# A nanobody against a Halomonas ankyrin repeat protein

A tryptophan stood out at this site, offering a broad ring to pack against and a ring NH that can donate a hydrogen bond. It belonged to our target, an ankyrin repeat domain-containing protein from Halomonas sp. FME63, possibly represented here by just one domain.

The target: MTRSYTATDFFQGPQLAMAEAIERNDMEVLRQGAEHGIDLHARGDRQITLMWFALLQENTDAIRTLVELGVH

The starting nanobody: QVQLQESGGGLVEAGGSLRLSCLGSGLTDSLFMRGWFRQAPGKEREFVASITWSGGSTNYADSVKGRFTISRDNAKNTVYLQMSSLKPEDTAVYYCAGASTSGRAVWGQGTQVTVSS

Computed backbone of the complex, before any changes:
Amino acid sequence: MTRSYTATDFFQGPQLAMAEAIERNDMEVLRQGAEHGIDLHARGDRQITLMWFALLQENTDAIRTLVELGVH
Amino acid sequence: QVQLQESGGGLVEAGGSLRLSCLGSGLTDSLFMRGWFRQAPGKEREFVASITWSGGSTNYADSVKGRFTISRDNAKNTVYLQMSSLKPEDTAVYYCAGASTSGRAVWGQGTQVTVSS
Repeated sequence: MTRSYTATDFFQGPQLAMAEAIERNDMEVLRQGAEHGIDLHARGDRQITLMWFALLQENTDAIRTLVELGVH
Repeated sequence: QVQLQESGGGLVEAGGSLRLSCLGSGLTDSLFMRGWFRQAPGKEREFVASITWSGGSTNYADSVKGRFTISRDNAKNTVYLQMSSLKPEDTAVYYCAGASTSGRAVWGQGTQVTVSS
């Protein structure tokens, strides 16, 4: 039923790197991005955010990590 | 177990209005945000609107801004999507979704909205 969504469907620039980290479940890249000032609240194409992208991926680790980094 | 259930879908003429509801059950206090997605036949699921549970902060897709309003009633554990000025391109199955602080994603079963011209 549901098509797999990819990071390039929605994001560019620094947010693309964060979304790709979510795809490969690399939470350290997410943490480093936050430490270096990447805006984890930014809206991508179609107004989707990194949190909603993590939800579309059903990635429990990414959702939890984003919460810990202050995205709620 | 946390569950979400949509209701309120149906057939409506273009220009009309519908209100969708998303009722949560179980330990839904852990869902810090909720939102609506939609999927038309043969298309990708797309974001429609979201609301944070605590602060009520909202976000909307550009295609629905000014026509759709998301809101919540914390006492009833329900999120609403008020849809106005409906267009045939709004025809889709509308899904309610939520995210917990533990990282759990929860999806409803969907409710069909059909807008005829």

Numbering ran sequentially along each chain, without an antibody scheme. Every structure and outcome here came from computation, untested by experiment.

That tryptophan, Trp52, shared a greasy helical surface with the target's Met51, Leu55, Leu56, Ile63 and Val67, flanked by loops bearing Arg3, Arg43, Gln47 and His72. A script edited the nanobody, building each candidate from the best design so far and comparing the two.

## Methionine 33 to glutamate, alanine 99 to leucine, alanine 105 to glycine

This candidate was predicted to boost binding greatly and became the best design so far. In CDR3, Ala99 had only grazed the target, whereas Leu99 packed against its Met51, Trp52 and Leu55, plausibly filling a hydrophobic gap. Gly105 gave up packing on Leu55, and CDR1's Glu33 kept Trp52 but lost Met51. Credit could not yet be divided.

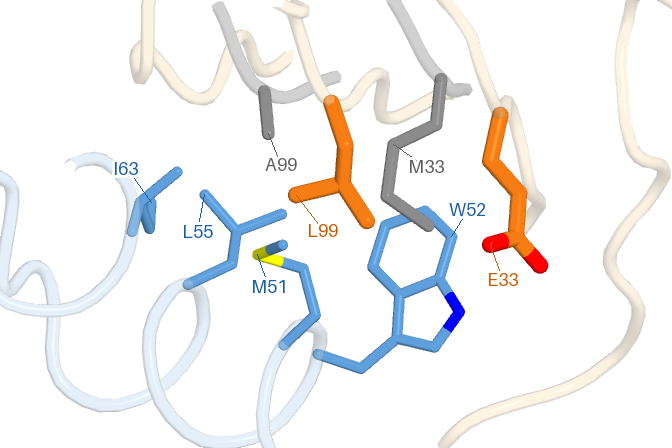
Alanine 99 to leucine and methionine 33 to glutamate near target Met51, Trp52 and Leu55, with old side chains gray, new ones orange and target residues blue. Only one of the repeated predictions is pictured each time, with dashes for its possible hydrogen bonds; the text follows the consensus of the predictions, so the two can differ.

## Leucine 99 to alanine, serine 102 to asparagine, glycine 103 to serine

These CDR3 edits were computed to be strongly unfavorable. Alanine barely reached the target's Met51, Trp52 and Leu55, probably reopening the gap. Asn102 found no steady partner, and Ser103 merely brushed Thr60 and Ile63.

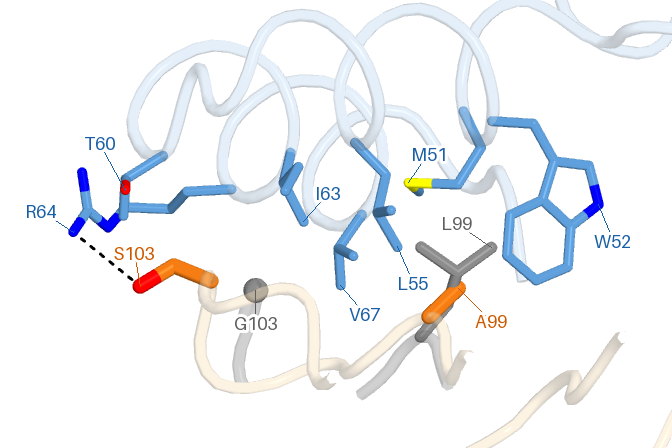
Leucine 99 to alanine and glycine 103 to serine beside target Met51, Trp52, Leu55 and Ile63.

## Arginine 34 to methionine, threonine 52 to isoleucine

This pair was expected to enhance affinity and was carried forward. Position 34 in CDR1 still only grazed target Trp52, and the nanobody's own position 52, in CDR2, stayed out of steady contact. Glu33, however, gained a hydrogen bond to Trp52, suggesting an indirect benefit.

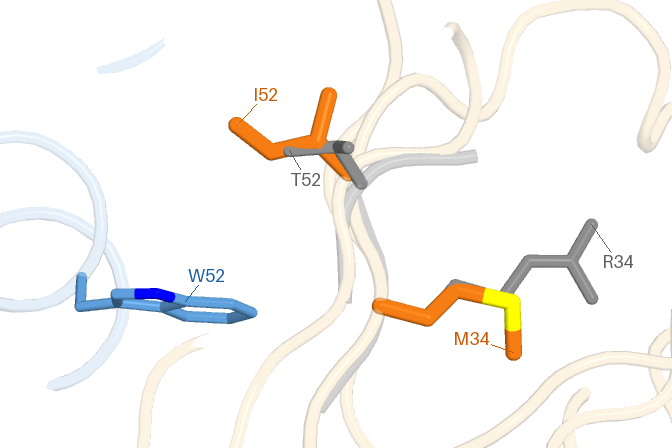
Arginine 34 to methionine and threonine 52 to isoleucine, with target Trp52.

## Serine 50 to phenylalanine, glycine 103 to leucine, glycine 105 to tryptophan

Here the edits were predicted to diminish binding sharply, and no reliable complex emerged. CDR2's Ser50 had packed on target Trp52, and both glycines had skimmed Ile63, so the larger side chains may have lacked room.

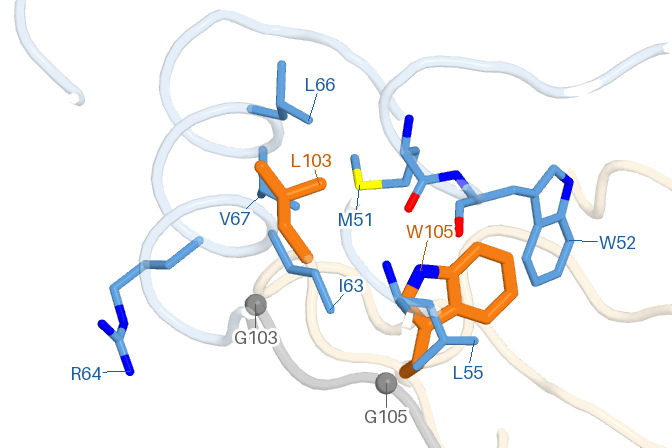
Glycine 103 to leucine and glycine 105 to tryptophan, overlaid on the earlier pose near target Leu55, Ile63 and Val67.

## Phenylalanine 32 to tyrosine, glycine 98 to glutamate, leucine 99 to isoleucine

The combination was computed to be unfavorable. Isoleucine, branching closer to the backbone, held the target's Met51 and Trp52 but lost Leu55. CDR1's Tyr32 kept Met51 and traded His72 for Val67 and Val71, while Glu98 in CDR3 made no lasting contact.

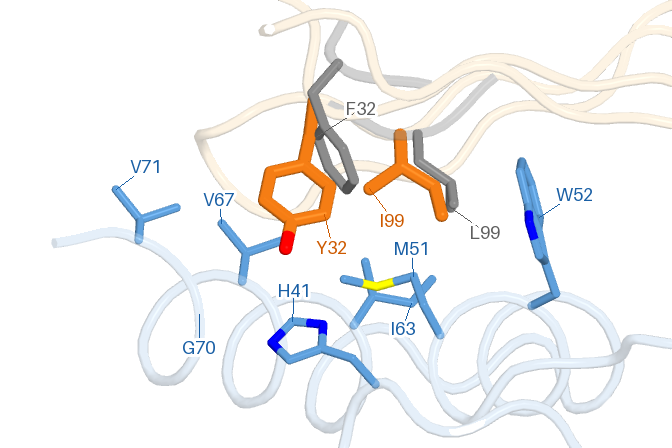
Phenylalanine 32 to tyrosine and leucine 99 to isoleucine near target Met51, Trp52, Val67 and Val71.

## Phenylalanine 32 to tyrosine, threonine 101 to lysine, glycine 105 to glutamate

This candidate was expected to reduce affinity severely, and its placement was uncertain. CDR3's Thr101 had packed on target His72. A carboxylate at 105, beside greasy Leu55 and Ile63, was one plausible liability.

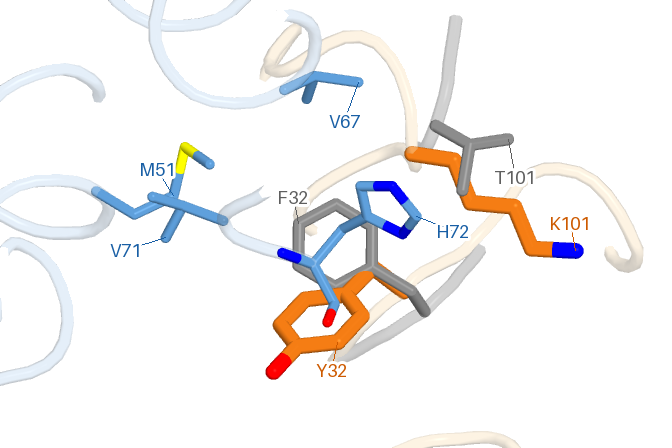
Phenylalanine 32 to tyrosine and threonine 101 to lysine, overlaid on the earlier pose near target Met51 and His72.

## Methionine 34 to arginine, threonine 101 to glycine

These edits were predicted to diminish binding. Without a side chain, position 101 lost its packing on target His72. The restored Arg34 grazed Trp52 just as methionine had, so contacts left its role unexplained.

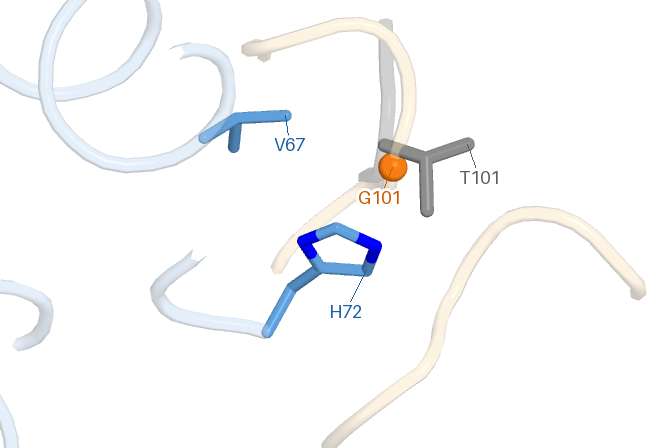
Threonine 101 to glycine beside target Val67 and His72.

## Methionine 34 to arginine, leucine 99 to alanine, threonine 101 to glycine

This trio was computed to be strongly unfavorable, despite a new hydrogen bond between Ser102 and target Arg64 involving the backbone. It differed from the previous candidate only at 99, so the steeper decline pointed to leucine and its packing on Met51, Trp52 and Leu55.

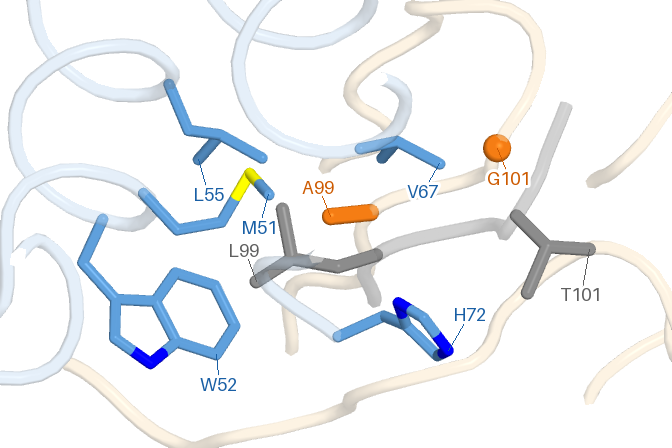
Leucine 99 to alanine and threonine 101 to glycine near target Met51, Trp52, Leu55 and His72.

## Methionine 34 to valine, glycine 105 to tryptophan

The pair was expected to reduce affinity greatly and yielded no dependable pose. Met34 had scarcely touched the target, so I suspected tryptophan of crowding the target's Leu55 and Ile63.

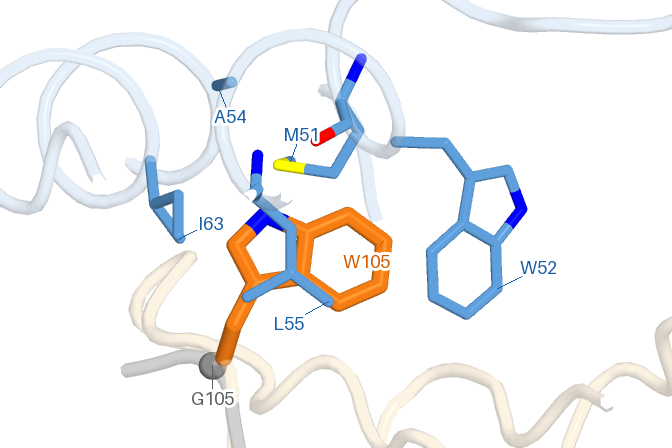
Glycine 105 to tryptophan, overlaid on the earlier pose near target Leu55 and Ile63.

## Glutamate 33 to valine, glycine 103 to isoleucine, arginine 104 to isoleucine

These changes were predicted to diminish binding drastically, leaving the complex unresolved. Valine could replace neither Glu33's hydrogen bond to target Trp52 nor its salt bridge with Arg43. Adjacent isoleucines may also have stiffened CDR3 near Ile63.

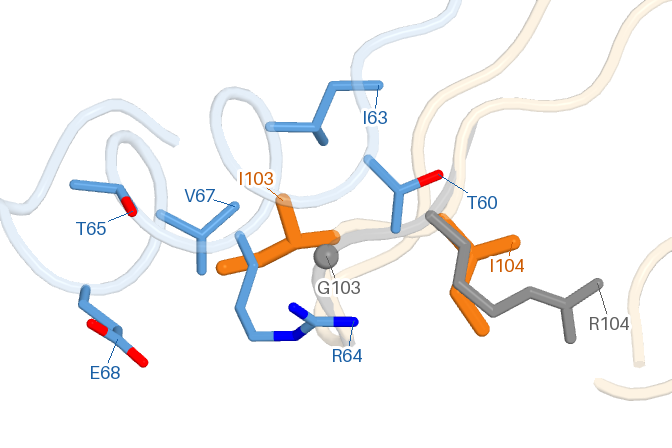
Glycine 103 to isoleucine and arginine 104 to isoleucine, overlaid on the earlier pose near target Ile63 and Arg64.

## Glycine 35 to lysine, glycine 103 to arginine

Together these were computed to be highly unfavorable, with no trustworthy pose. CDR1's Gly35 had lain by target Trp52 and Gly103 by Arg64, so crowding or charge repulsion could have contributed.

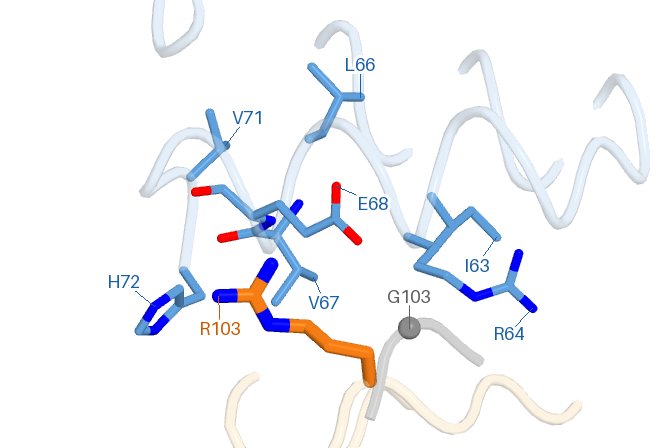
Glycine 103 to arginine, overlaid on the earlier pose near target Ile63, Arg64 and Val67.

## Leucine 99 to valine, glycine 103 to aspartate

This candidate was expected to reduce affinity substantially. Valine, like isoleucine, kept the target's Met51 and Trp52 but missed Leu55. Asp103 formed no steady contact, even with Arg64 nearby.

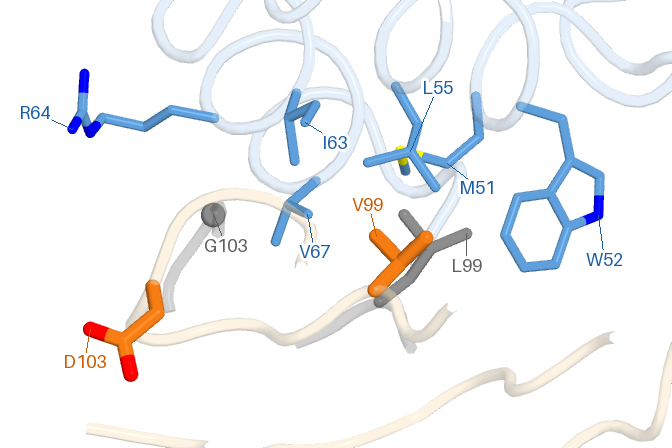
Leucine 99 to valine and glycine 103 to aspartate near target Met51, Trp52, Leu55 and Arg64.

## Glutamate 33 to phenylalanine, glycine 35 to phenylalanine

The two rings were predicted to diminish binding steeply, and the nanobody could not be placed reliably. They removed Glu33's polar contacts and may have overfilled the space around target Trp52.

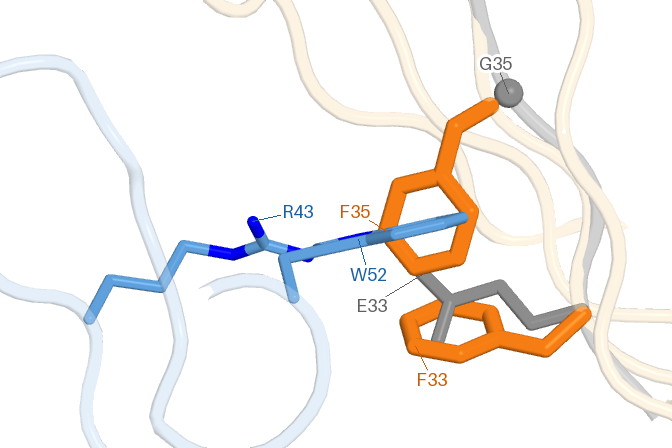
Glutamate 33 to phenylalanine and glycine 35 to phenylalanine, overlaid on the earlier pose near target Arg43 and Trp52.

## Tryptophan 53 to isoleucine, threonine 101 to tyrosine

This pair was computed to be favorable and became the best design so far. Tyr101 packed on target His72 as threonine had, perhaps offering it a broader face. Position 53 in CDR2 made no steady contact before or after, so contacts did not settle which edit helped.

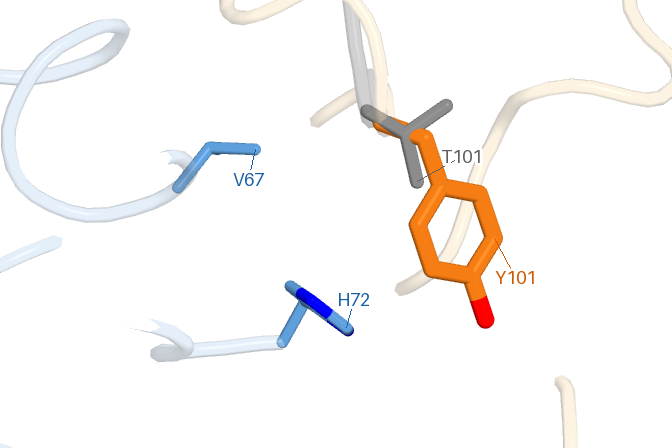
Threonine 101 to tyrosine beside target Val67 and His72.

## Serine 100 to aspartate, glycine 103 to alanine

These CDR3 edits were expected to reduce affinity markedly. Ala103 actually gained packing on the target's Ile63 and Arg64, while Asp100, like serine, brushed Val67. A charge beside that greasy residue, or lost glycine flexibility, may have outweighed the gain.

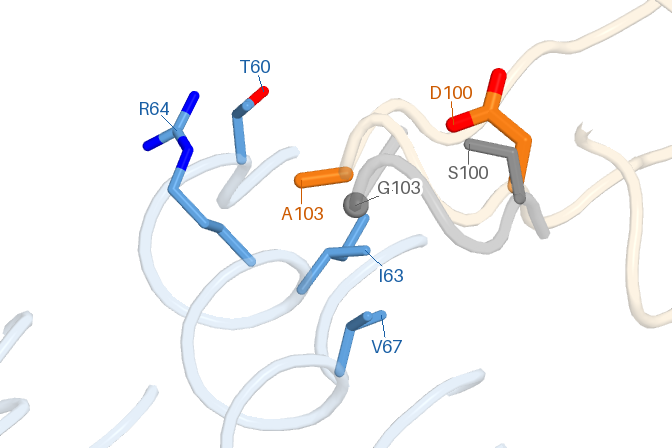
Serine 100 to aspartate and glycine 103 to alanine near target Ile63, Arg64 and Val67.

## Phenylalanine 32 to tyrosine, glycine 105 to phenylalanine

The candidate was predicted to diminish binding greatly and lacked a credible pose. Tyr32 had been accommodated once before, which cast more suspicion on a ring at 105, against target Leu55 and Ile63.

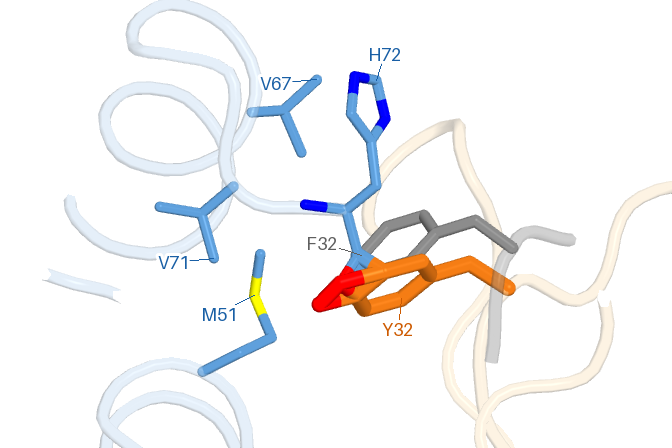
Phenylalanine 32 to tyrosine near target Met51, Val67 and His72.

## Leucine 99 to phenylalanine, serine 100 to threonine, glycine 105 to proline

This set was computed to be very unfavorable, with no well-defined complex. Phenylalanine may have outgrown leucine's niche among target Met51, Trp52 and Leu55, and proline would have constrained CDR3's backbone.

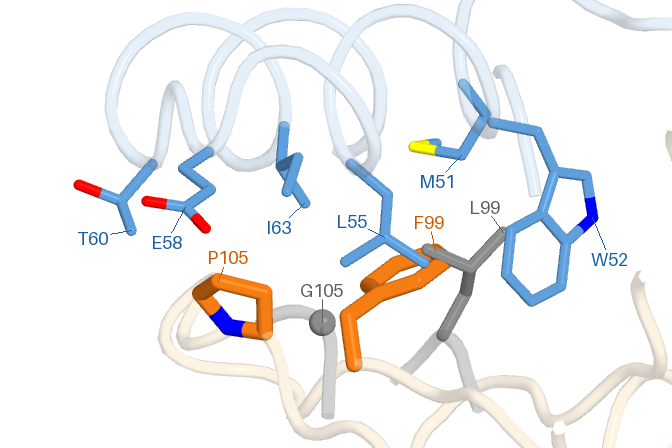
Leucine 99 to phenylalanine and glycine 105 to proline near target Met51, Trp52, Leu55 and Ile63.

## Asparagine 59 to glutamine, glycine 105 to aspartate

These edits were expected to reduce affinity sharply, again without a convincing pose. CDR2's Asn59 had packed on target Arg43 and hydrogen-bonded to Gln47, a fit that lengthening might disturb. Aspartate brought charge toward Leu55.

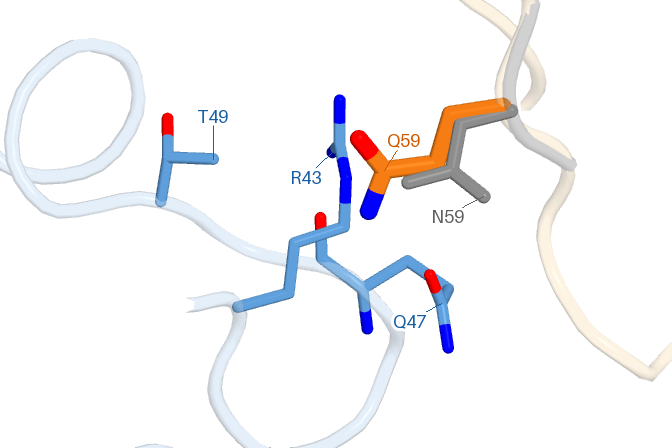
Asparagine 59 to glutamine, overlaid on the earlier pose near target Arg43 and Gln47.

## Phenylalanine 32 to leucine, methionine 34 to phenylalanine, arginine 104 to tryptophan

The trio was predicted to diminish binding considerably. Leu32 kept target His72 but lost Met51 and Val67, and Tyr101 slipped off His72. The new rings at 34 and 104 only grazed the target, apparently compensating for nothing.

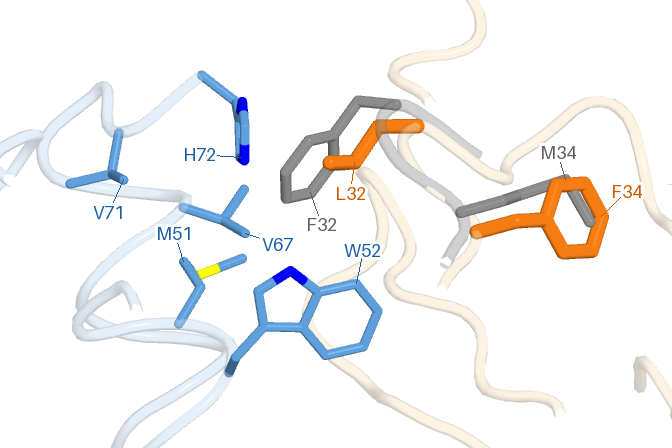
Phenylalanine 32 to leucine and methionine 34 to phenylalanine near target Met51, Trp52, Val67 and His72.

## What this target wanted

The best design overall carried Glu33, Met34, Ile52, Ile53, Leu99, Tyr101 and Gly105. Its interface was confidently modelled, and it was expected to enhance affinity greatly over the start.

Its sequence: QVQLQESGGGLVEAGGSLRLSCLGSGLTDSLFEMGWFRQAPGKEREFVASIIISGGSTNYADSVKGRFTISRDNAKNTVYLQMSSLKPEDTAVYYCAGLSYSGRGVWGQGTQVTVSS

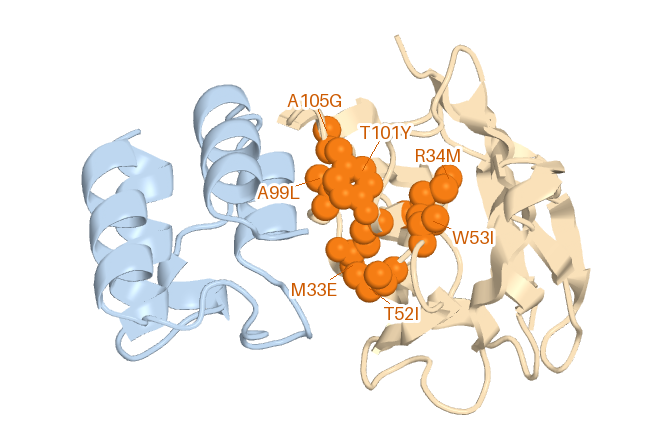
The final complex, with target pale blue, nanobody pale orange and side chains differing from the start as orange spheres.

The predictions favored leucine at 99, spanning the target's Met51, Trp52 and Leu55, with Glu33 hydrogen-bonding to Trp52 and little Ser50 and Ala97 packed against that ring. They favored aromatics at the edge: Phe32 across Met51, Val67 and His72, and Tyr101 on His72. Asn59 supplied an amide for Gln47.

The unedited framework also carried the interface. Phe37, Phe47 and Trp107 covered the target's hydrophobic Ile48, Trp52, Leu55 and Leu56 between them, and Glu44 formed a salt bridge with Arg3.

The predictions argued against shrinking or reshaping Leu99, and against replacing glycines 35, 103 and 105 with bulky or charged residues. Those glycine edits always came with others, so the individual blame remained an inference, but the favored designs left all three positions without a side chain.